# Reading substitutions in a minibinder against a Streptomyces methyltransferase

The binder covers a patch of a class I SAM-dependent methyltransferase from Streptomyces where a helix, exposed strands and neighbouring loops meet. This surface offers hydrophobic side chains, accessible backbone and several arginines. The 63-residue binder meets it mainly with a beta sheet.

Target sequence: MERWCAPPDEADATVLARCRGGVLDVGCGPGRLVAALAARGHPVLGIDVSRHAVERAVREGGAALCRSVFDPLPGTGRWATLLLIDGNIGIGGDPAALLARARELAAPDGTVLVETAGTELDERVVVRVDDGRGGHGTPFPWARLGTRALLAHGGRAGWRAVEHWRVGGRRFVQLRRG

Starting binder: MKDFTVNQKTKGENSIFASVTADGKTYIFLVEKDEDGKLSVYFSDESDREEAKEIVEEIAKEL

A model of the two together, with the target as the first chain:
């Protein structure tokens, strides 16, 4: 949550620099990347299942919808860049399914930019979101994925890795529809 | 038709993202026009669809 709510950092800047065309920010939170992409002139839409996060993103001027990446979405098959930053490769607890879905959403030459875990792992977990006031959301499945595991799942889902890089302890991979 | 206030509206070449308040309730949606000219509407909350129908129709006139 901390990075979600803060302005974009140096690592985020490297992600933003690699975005092309229309961008779908999957798991956008309160919209720090949506706002930054819009300021750079990208057509951009954020999606997140947290209603409160989306409402905040919209109040701050970002375009965002409260929707699952697995629901019908605008621009299916036409997104030039998808983002799975801040561990959002873990959405749904099934990276293979998420990467297959990302391929459906992307344009034929589209890319997905993925932040991977700092250690090599491939695990499914159940998580709850703590709102800092003693409240909790409903538990939901999640996955944590290192770079090697991402490349394996990506390859099987029809993605080709074209770059990986590190900034400030964060790791990222660019995948292109293969 | 309901009176409504546009909180935010972002126009693309073939789409409009909107946040709109009517009667104390905020509706968040995207209207998209496909290559055949057909409109699709995506709501943050799908239960809003029937209530917001006239609002969406008014916003979509700009496409």
């Amino acid at each position: 949550m901390e990075r979600w709510c803060a302005p974009p950092d140096e690592a985020d800047a490297t992600v933003l620099a690699r975005c092309r065309g229309g961008v779908l920010d999957v798991g956008c939170g309160p919209g720090r990347l949506v706002a930054a992409l819009a300021a750079r002139g990208h057509p951009v839409l954020g999606i997140d299942v947290s209603r409160h996060a989306v409402e905040r993103a919209v109040r701050e001027g970002g375009a965002a919808l409260c929707r699952s990446v697995f629901d019908p979405l605008p621009g299916t098959g036409r997104w030039a860049t998808l983002l799975l930053i801040d561990g959002n490769i873990g959405i749904g607890g099934d990276p293979a399914a998420l990467l297959a879905r990302a391929r459906e959403l992307a344009a034929p030459d589209g890319t997905v930019l993925v932040e991977t875990a700092g250690t090599e792992l491939d695990e499914r977990v159940v998580v709850r979101v703590d709102d800092g006031r003693g409240g909790h959301g409903t538990p939901f499945p999640w996955a944590r994925l290192g770079t090697r595991a991402l490349l394996a799942h990506g390859g099987r889902a029809g993605w080709r890795a074209v770059e990986h890089w590190r900034v400030g302890g964060r790791r990222f991979v660019q995948l292109r529809r293969g | 038709m309901k009176d409504f206030t546009v909180n935010q509206k972002t126009k693309g070449e073939n789409s409009i993202f909107a946040s709109v308040t009517a009667d104390g309730k905020t509706y968040i949606f995207l209207v998209e026009k496909d290559e055949d000219g057909k409109l699709s509407v995506y709501f943050s909350d799908e239960s809003d669809r029937e209530e917001a129908k006239e609002i969406v129709e008014e916003i979509a006139k700009e496409l």

Every structure and binding outcome here is a prediction, with no affinity experiment behind it. Each mutant is made from, and compared with, the best design so far, called the reference.

## Q8I and S44W

The binder's Q8 touches the target's G61 and hydrogen-bonds to its backbone, while S44 does the same with C66. What happens when both turn hydrophobic?

Result: The mutant comes out far behind in the prediction, with no reliable placement. Lost hydrogen bonds or tryptophan's bulk could be responsible.

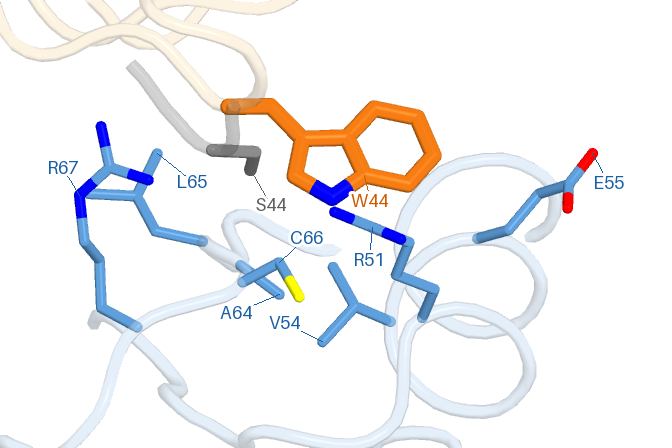
S44W near target A64, L65 and C66, with the old side chain gray, the new one orange and target residues blue. Only one of the repeated predictions is pictured each time, with dashes for its possible hydrogen bonds; the text goes by what most predictions agree on, which may be fewer bonds.

## S44V

Can a small hydrophobic residue replace the binder's S44, which bonds to the backbone of target C66?

Result: Predicted binding is much weaker. V44 packs against target V54 and L65, but the bond to C66 disappears, as does the one from binder F43 to target R67. The serine hydroxyl probably helps align this stretch.

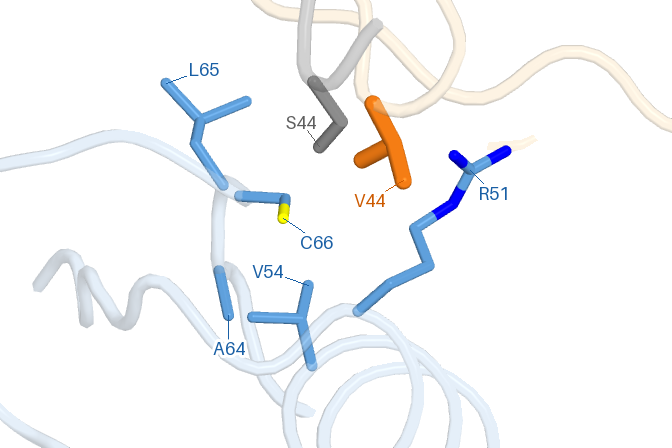
S44V beside target V54, L65 and C66.

## E32Y and Y42N

Binder E32 touches target P74, bonds to the G75 backbone and forms a salt bridge with R78. Binder Y42 lies against P72, L73 and P74. Can the aromatic ring move from one position to the other?

Result: The pair is predicted to weaken binding greatly. The binder sits differently, with Y32 on target P43 and N42 on G75 and R78. The original residues may anchor this loop together.

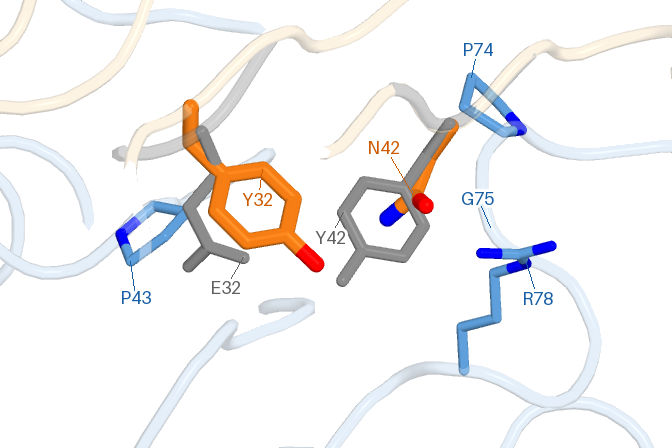
E32Y and Y42N with target P43, P74, G75 and R78.

## Y42V

Is valine enough where the binder's Y42 covers target P72, L73 and P74?

Result: This mutant falls far behind in the prediction and has no dependable docking position. Valine probably cannot span the loop as a broad ring does.

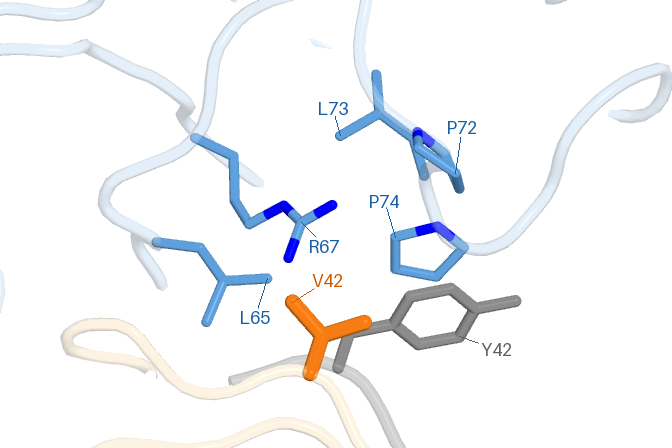
Y42V near target P72, L73 and P74.

## Q8I and F17V

Binder Q8 bonds to target G61, and F17 rests on V58, A63, A64 and L65. How do two branched aliphatic residues fare?

Result: The mutant is predicted to bind far more weakly. The binder slides, putting I8 on target G62 and A63, and V17 on P43, L45 and W79. Losing the ring or the hydrogen bond could explain the shift.

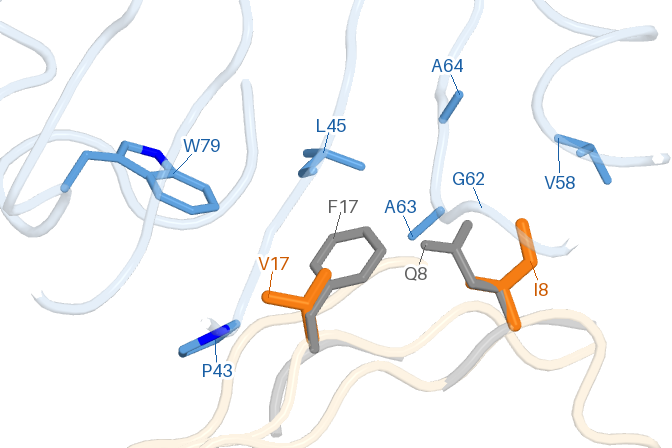
Q8I and F17V with target P43, L45, G62, A63 and W79.

## F17L and Y42K

Binder F17 covers target V58 and A63 to L65, while Y42 covers P72 to P74. Can flexible side chains take over?

Result: The prediction puts this mutant far behind and finds no convincing complex. Removing both rings plausibly costs too much packing, though their shares cannot be separated.

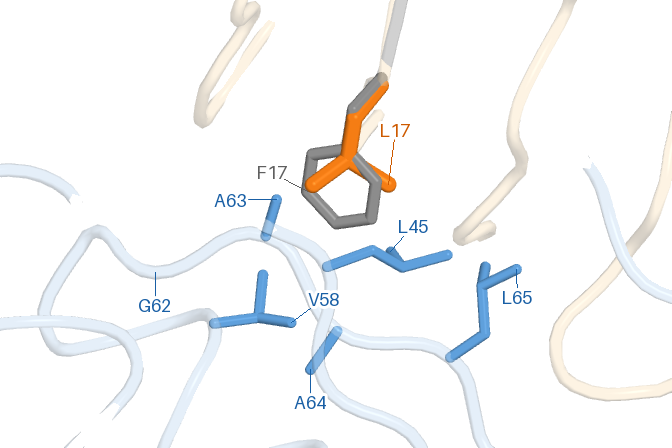
F17L near target V58, A63, A64 and L65.

## I28R

The binder's I28 touches target V58 on the helix. What does a long, positive side chain do here?

Result: I28R is predicted to strengthen binding and becomes the reference. R28 keeps the V58 contact and adds a salt bridge to target E55, while binder Y42 gains contact with R67. In this setting, arginine seems to supply both packing and a complementary charge.

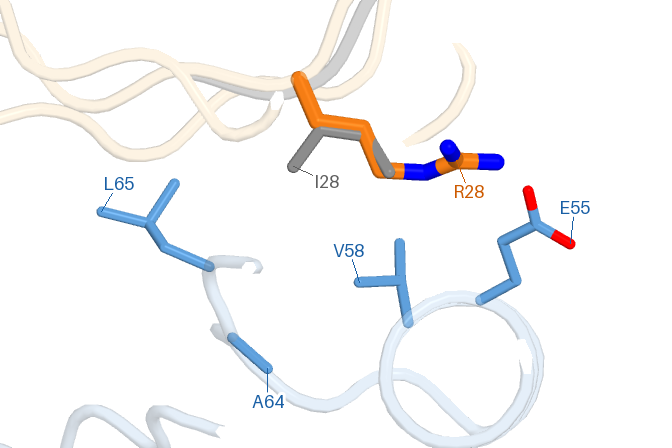
I28R beside target E55 and V58.

## R28Y

Binder R28 now pairs with target E55 and touches V58. Does tyrosine suit the same spot?

Result: Much weaker binding is predicted. The binder reorients, with Y28 against target V58, G62 and A63 and bonded to the G61 backbone. The rigid ring may fit the original arrangement less well than arginine or isoleucine.

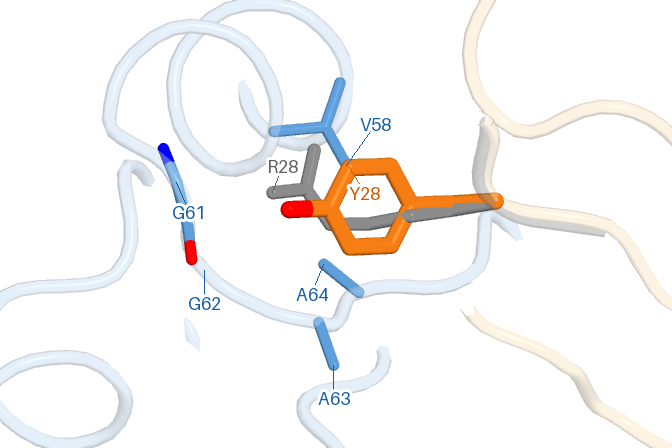
R28Y with target V58, G61, G62 and A63.

## Y42D and S44W

Binder Y42 touches target R67 and P72 to P74, and S44 bonds to C66. What if the first becomes acidic and the second aromatic?

Result: The mutant comes out far behind in the prediction, without a trustworthy binding mode. Any attraction between aspartate and R67 apparently cannot offset losing the tyrosine ring and serine hydroxyl.

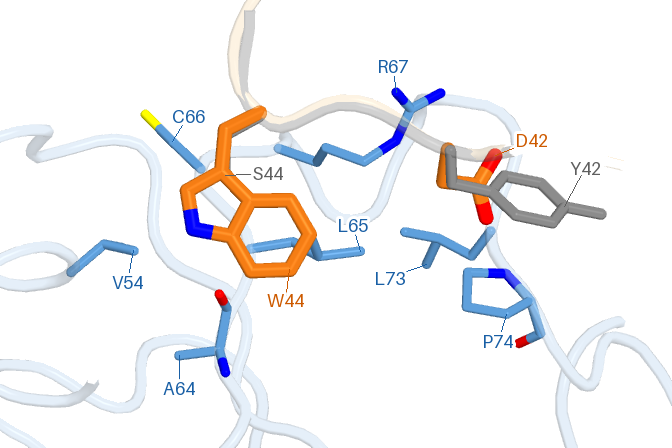
Y42D and S44W near target C66, R67, L73 and P74.

## F43A

The binder's F43 bonds to target R67 through its own backbone. Does its side chain matter?

Result: Alanine is predicted to weaken binding. The hydrogen bond survives, so the contacts do not explain the loss. A larger side chain may support the binder's own fold.

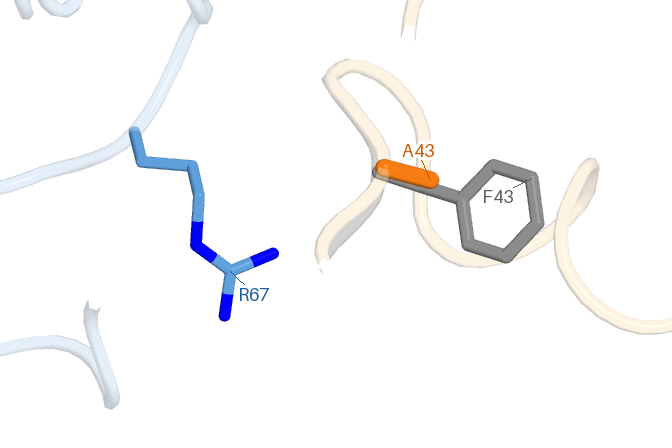
F43A beside target R67.

## Q8E and F17L

In the reference, Q8 bonds to the backbone of target G61 and G62, and F17 covers V58 and A63 to L65. Are close chemical relatives interchangeable with them?

Result: This mutant comes out behind in the prediction. E8 touches only target V58, and L17 only A63. Glutamate cannot donate hydrogen bonds as glutamine does, and leucine covers less surface, so either may contribute.

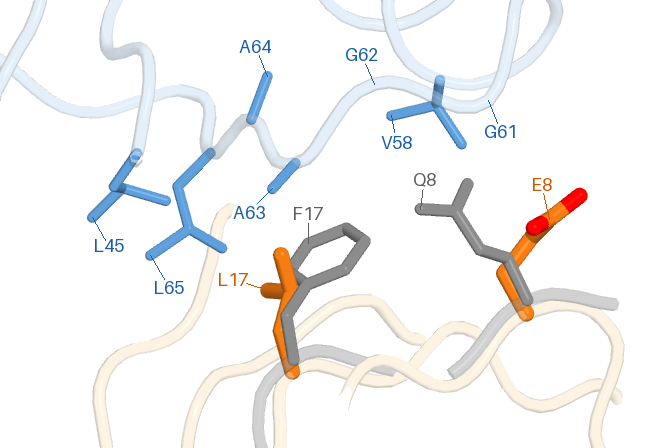
Q8E and F17L with target V58, G61, G62 and A63.

## Y42R

Can arginine stand in for binder Y42 against target R67 and P72 to P74?

Result: Predicted binding drops sharply, and no position for the binder is reliable. The missing ring is a likely cause, perhaps compounded by repulsion from R67.

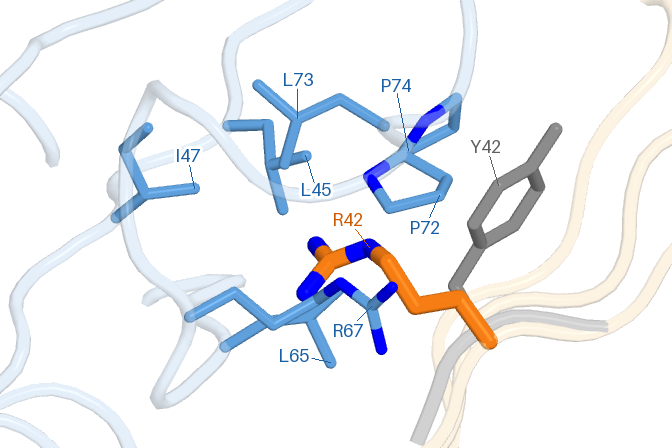
Y42R near target R67, P72, L73 and P74.

## Q8N and L30Y

Binder Q8 bonds to target G61 and G62, while L30 touches L45 and P74. What follows from a shorter amide and a larger, aromatic side chain?

Result: The mutant is predicted to bind more tightly, and both substitutions enter the reference. N8 bonds to the backbone of target V58, G61 and G62, and Y30 adds L65 to its contacts. Better hydrogen bonding, fuller packing or both could account for the gain.

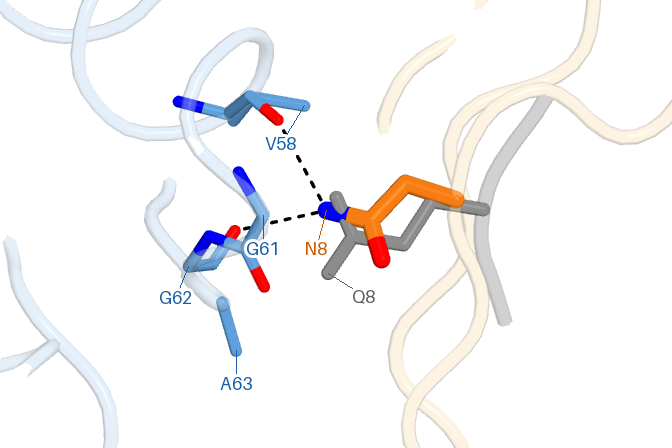
Q8N beside target V58, G61 and G62.

## S19D and Y42R

Binder S19 only grazes target V58, whereas Y42 lies across R67 and P72 to P74. How does a pair of new charges fare?

Result: The pair is predicted to weaken binding greatly, leaving the placement uncertain. Y42R alone has a similar effect, so little can be inferred about S19D.

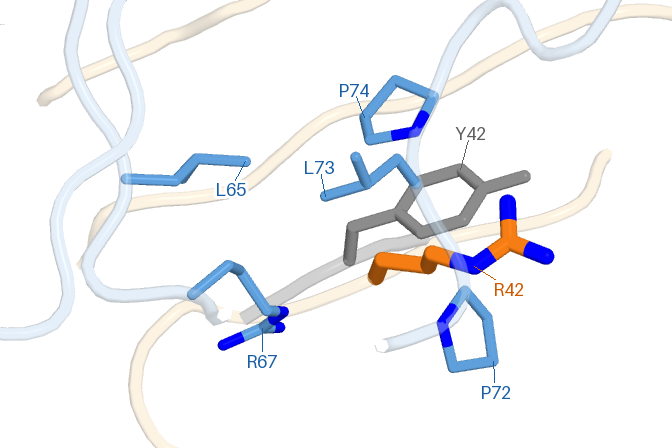
Y42R near target L65, R67 and P74.

## R28I and F43M

In the current reference, R28 touches target E55 without a salt bridge, and F43 bonds to R67 through the backbone. What do isoleucine and methionine offer?

Result: The mutant comes out ahead in the prediction and becomes the reference. I28 packs on target V58, and M43 keeps the backbone bond. Binder S44 now touches L65, and D45 forms a salt bridge with R51. Neither substitution can be credited alone, but a positive charge at position 28 appears dispensable here.

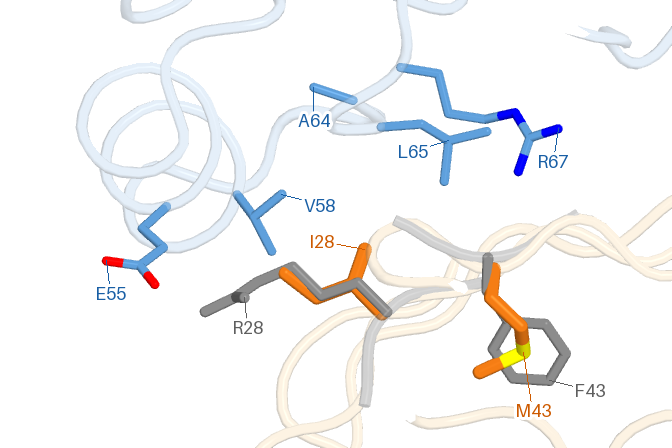
R28I and F43M with target E55, V58 and R67.

## Y42I and D45E

Binder Y42 covers target R67 and P72 to P74, and D45 pairs with R51. Do isoleucine and a longer acid serve as well?

Result: The mutant is predicted to bind more weakly. E45 keeps the salt bridge, but I42 misses target L73, and binder E32 loses its bond to G75. Reduced coverage of the loop is a plausible cause, although D45E is not tested alone.

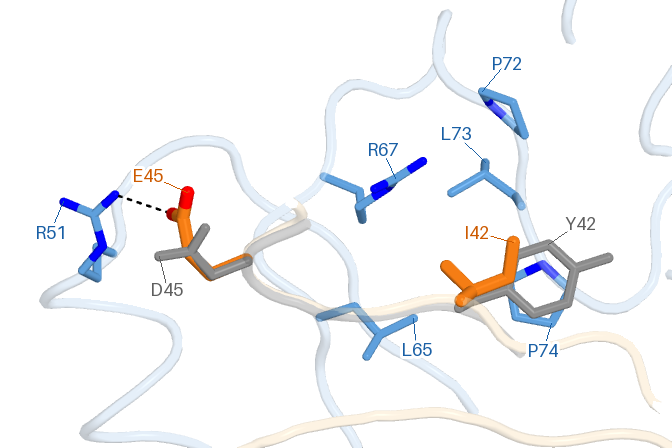
Y42I and D45E with target R51, R67, L73 and P74.

## What the predictions favor

The best design carries Q8N, L30Y and F43M, with position 28 back to isoleucine. It comes out far ahead of the start in the prediction, with a confidently modelled interface.

Final binder: MKDFTVNNKTKGENSIFASVTADGKTYIFYVEKDEDGKLSVYMSDESDREEAKEIVEEIAKEL

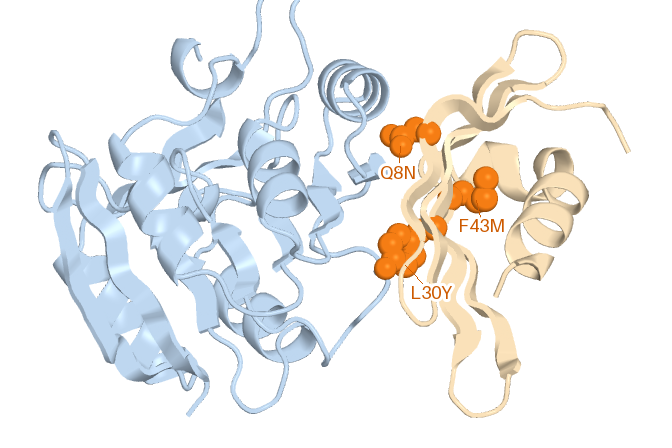
The final complex, with the target pale blue, the binder pale orange and side chains that differ from the start as orange spheres.

The predictions favor an aromatic core on the binder: F17 over target V58 and A63 to L65, Y30 over L45, L65 and P74, and Y42 across R67 and P72 to P74. Beside it, position 28 accepts isoleucine or arginine.

Around that core, the models favor small hydrogen-bond donors facing the target's backbone, with N8 at V58, G61 and G62, and S44 at C66. Position 43 bonds through its backbone but seems to need a sizeable side chain. The binder's acidic E32, D45 and E46 meet target R78, R51 and R67, respectively, though none is tested alone.

The clearest changes to avoid are replacing Y42, making S44 hydrophobic, placing tyrosine at 28 and trimming position 43 to alanine. Shrinking F17 also looks unfavorable, although it is only tried alongside other substitutions.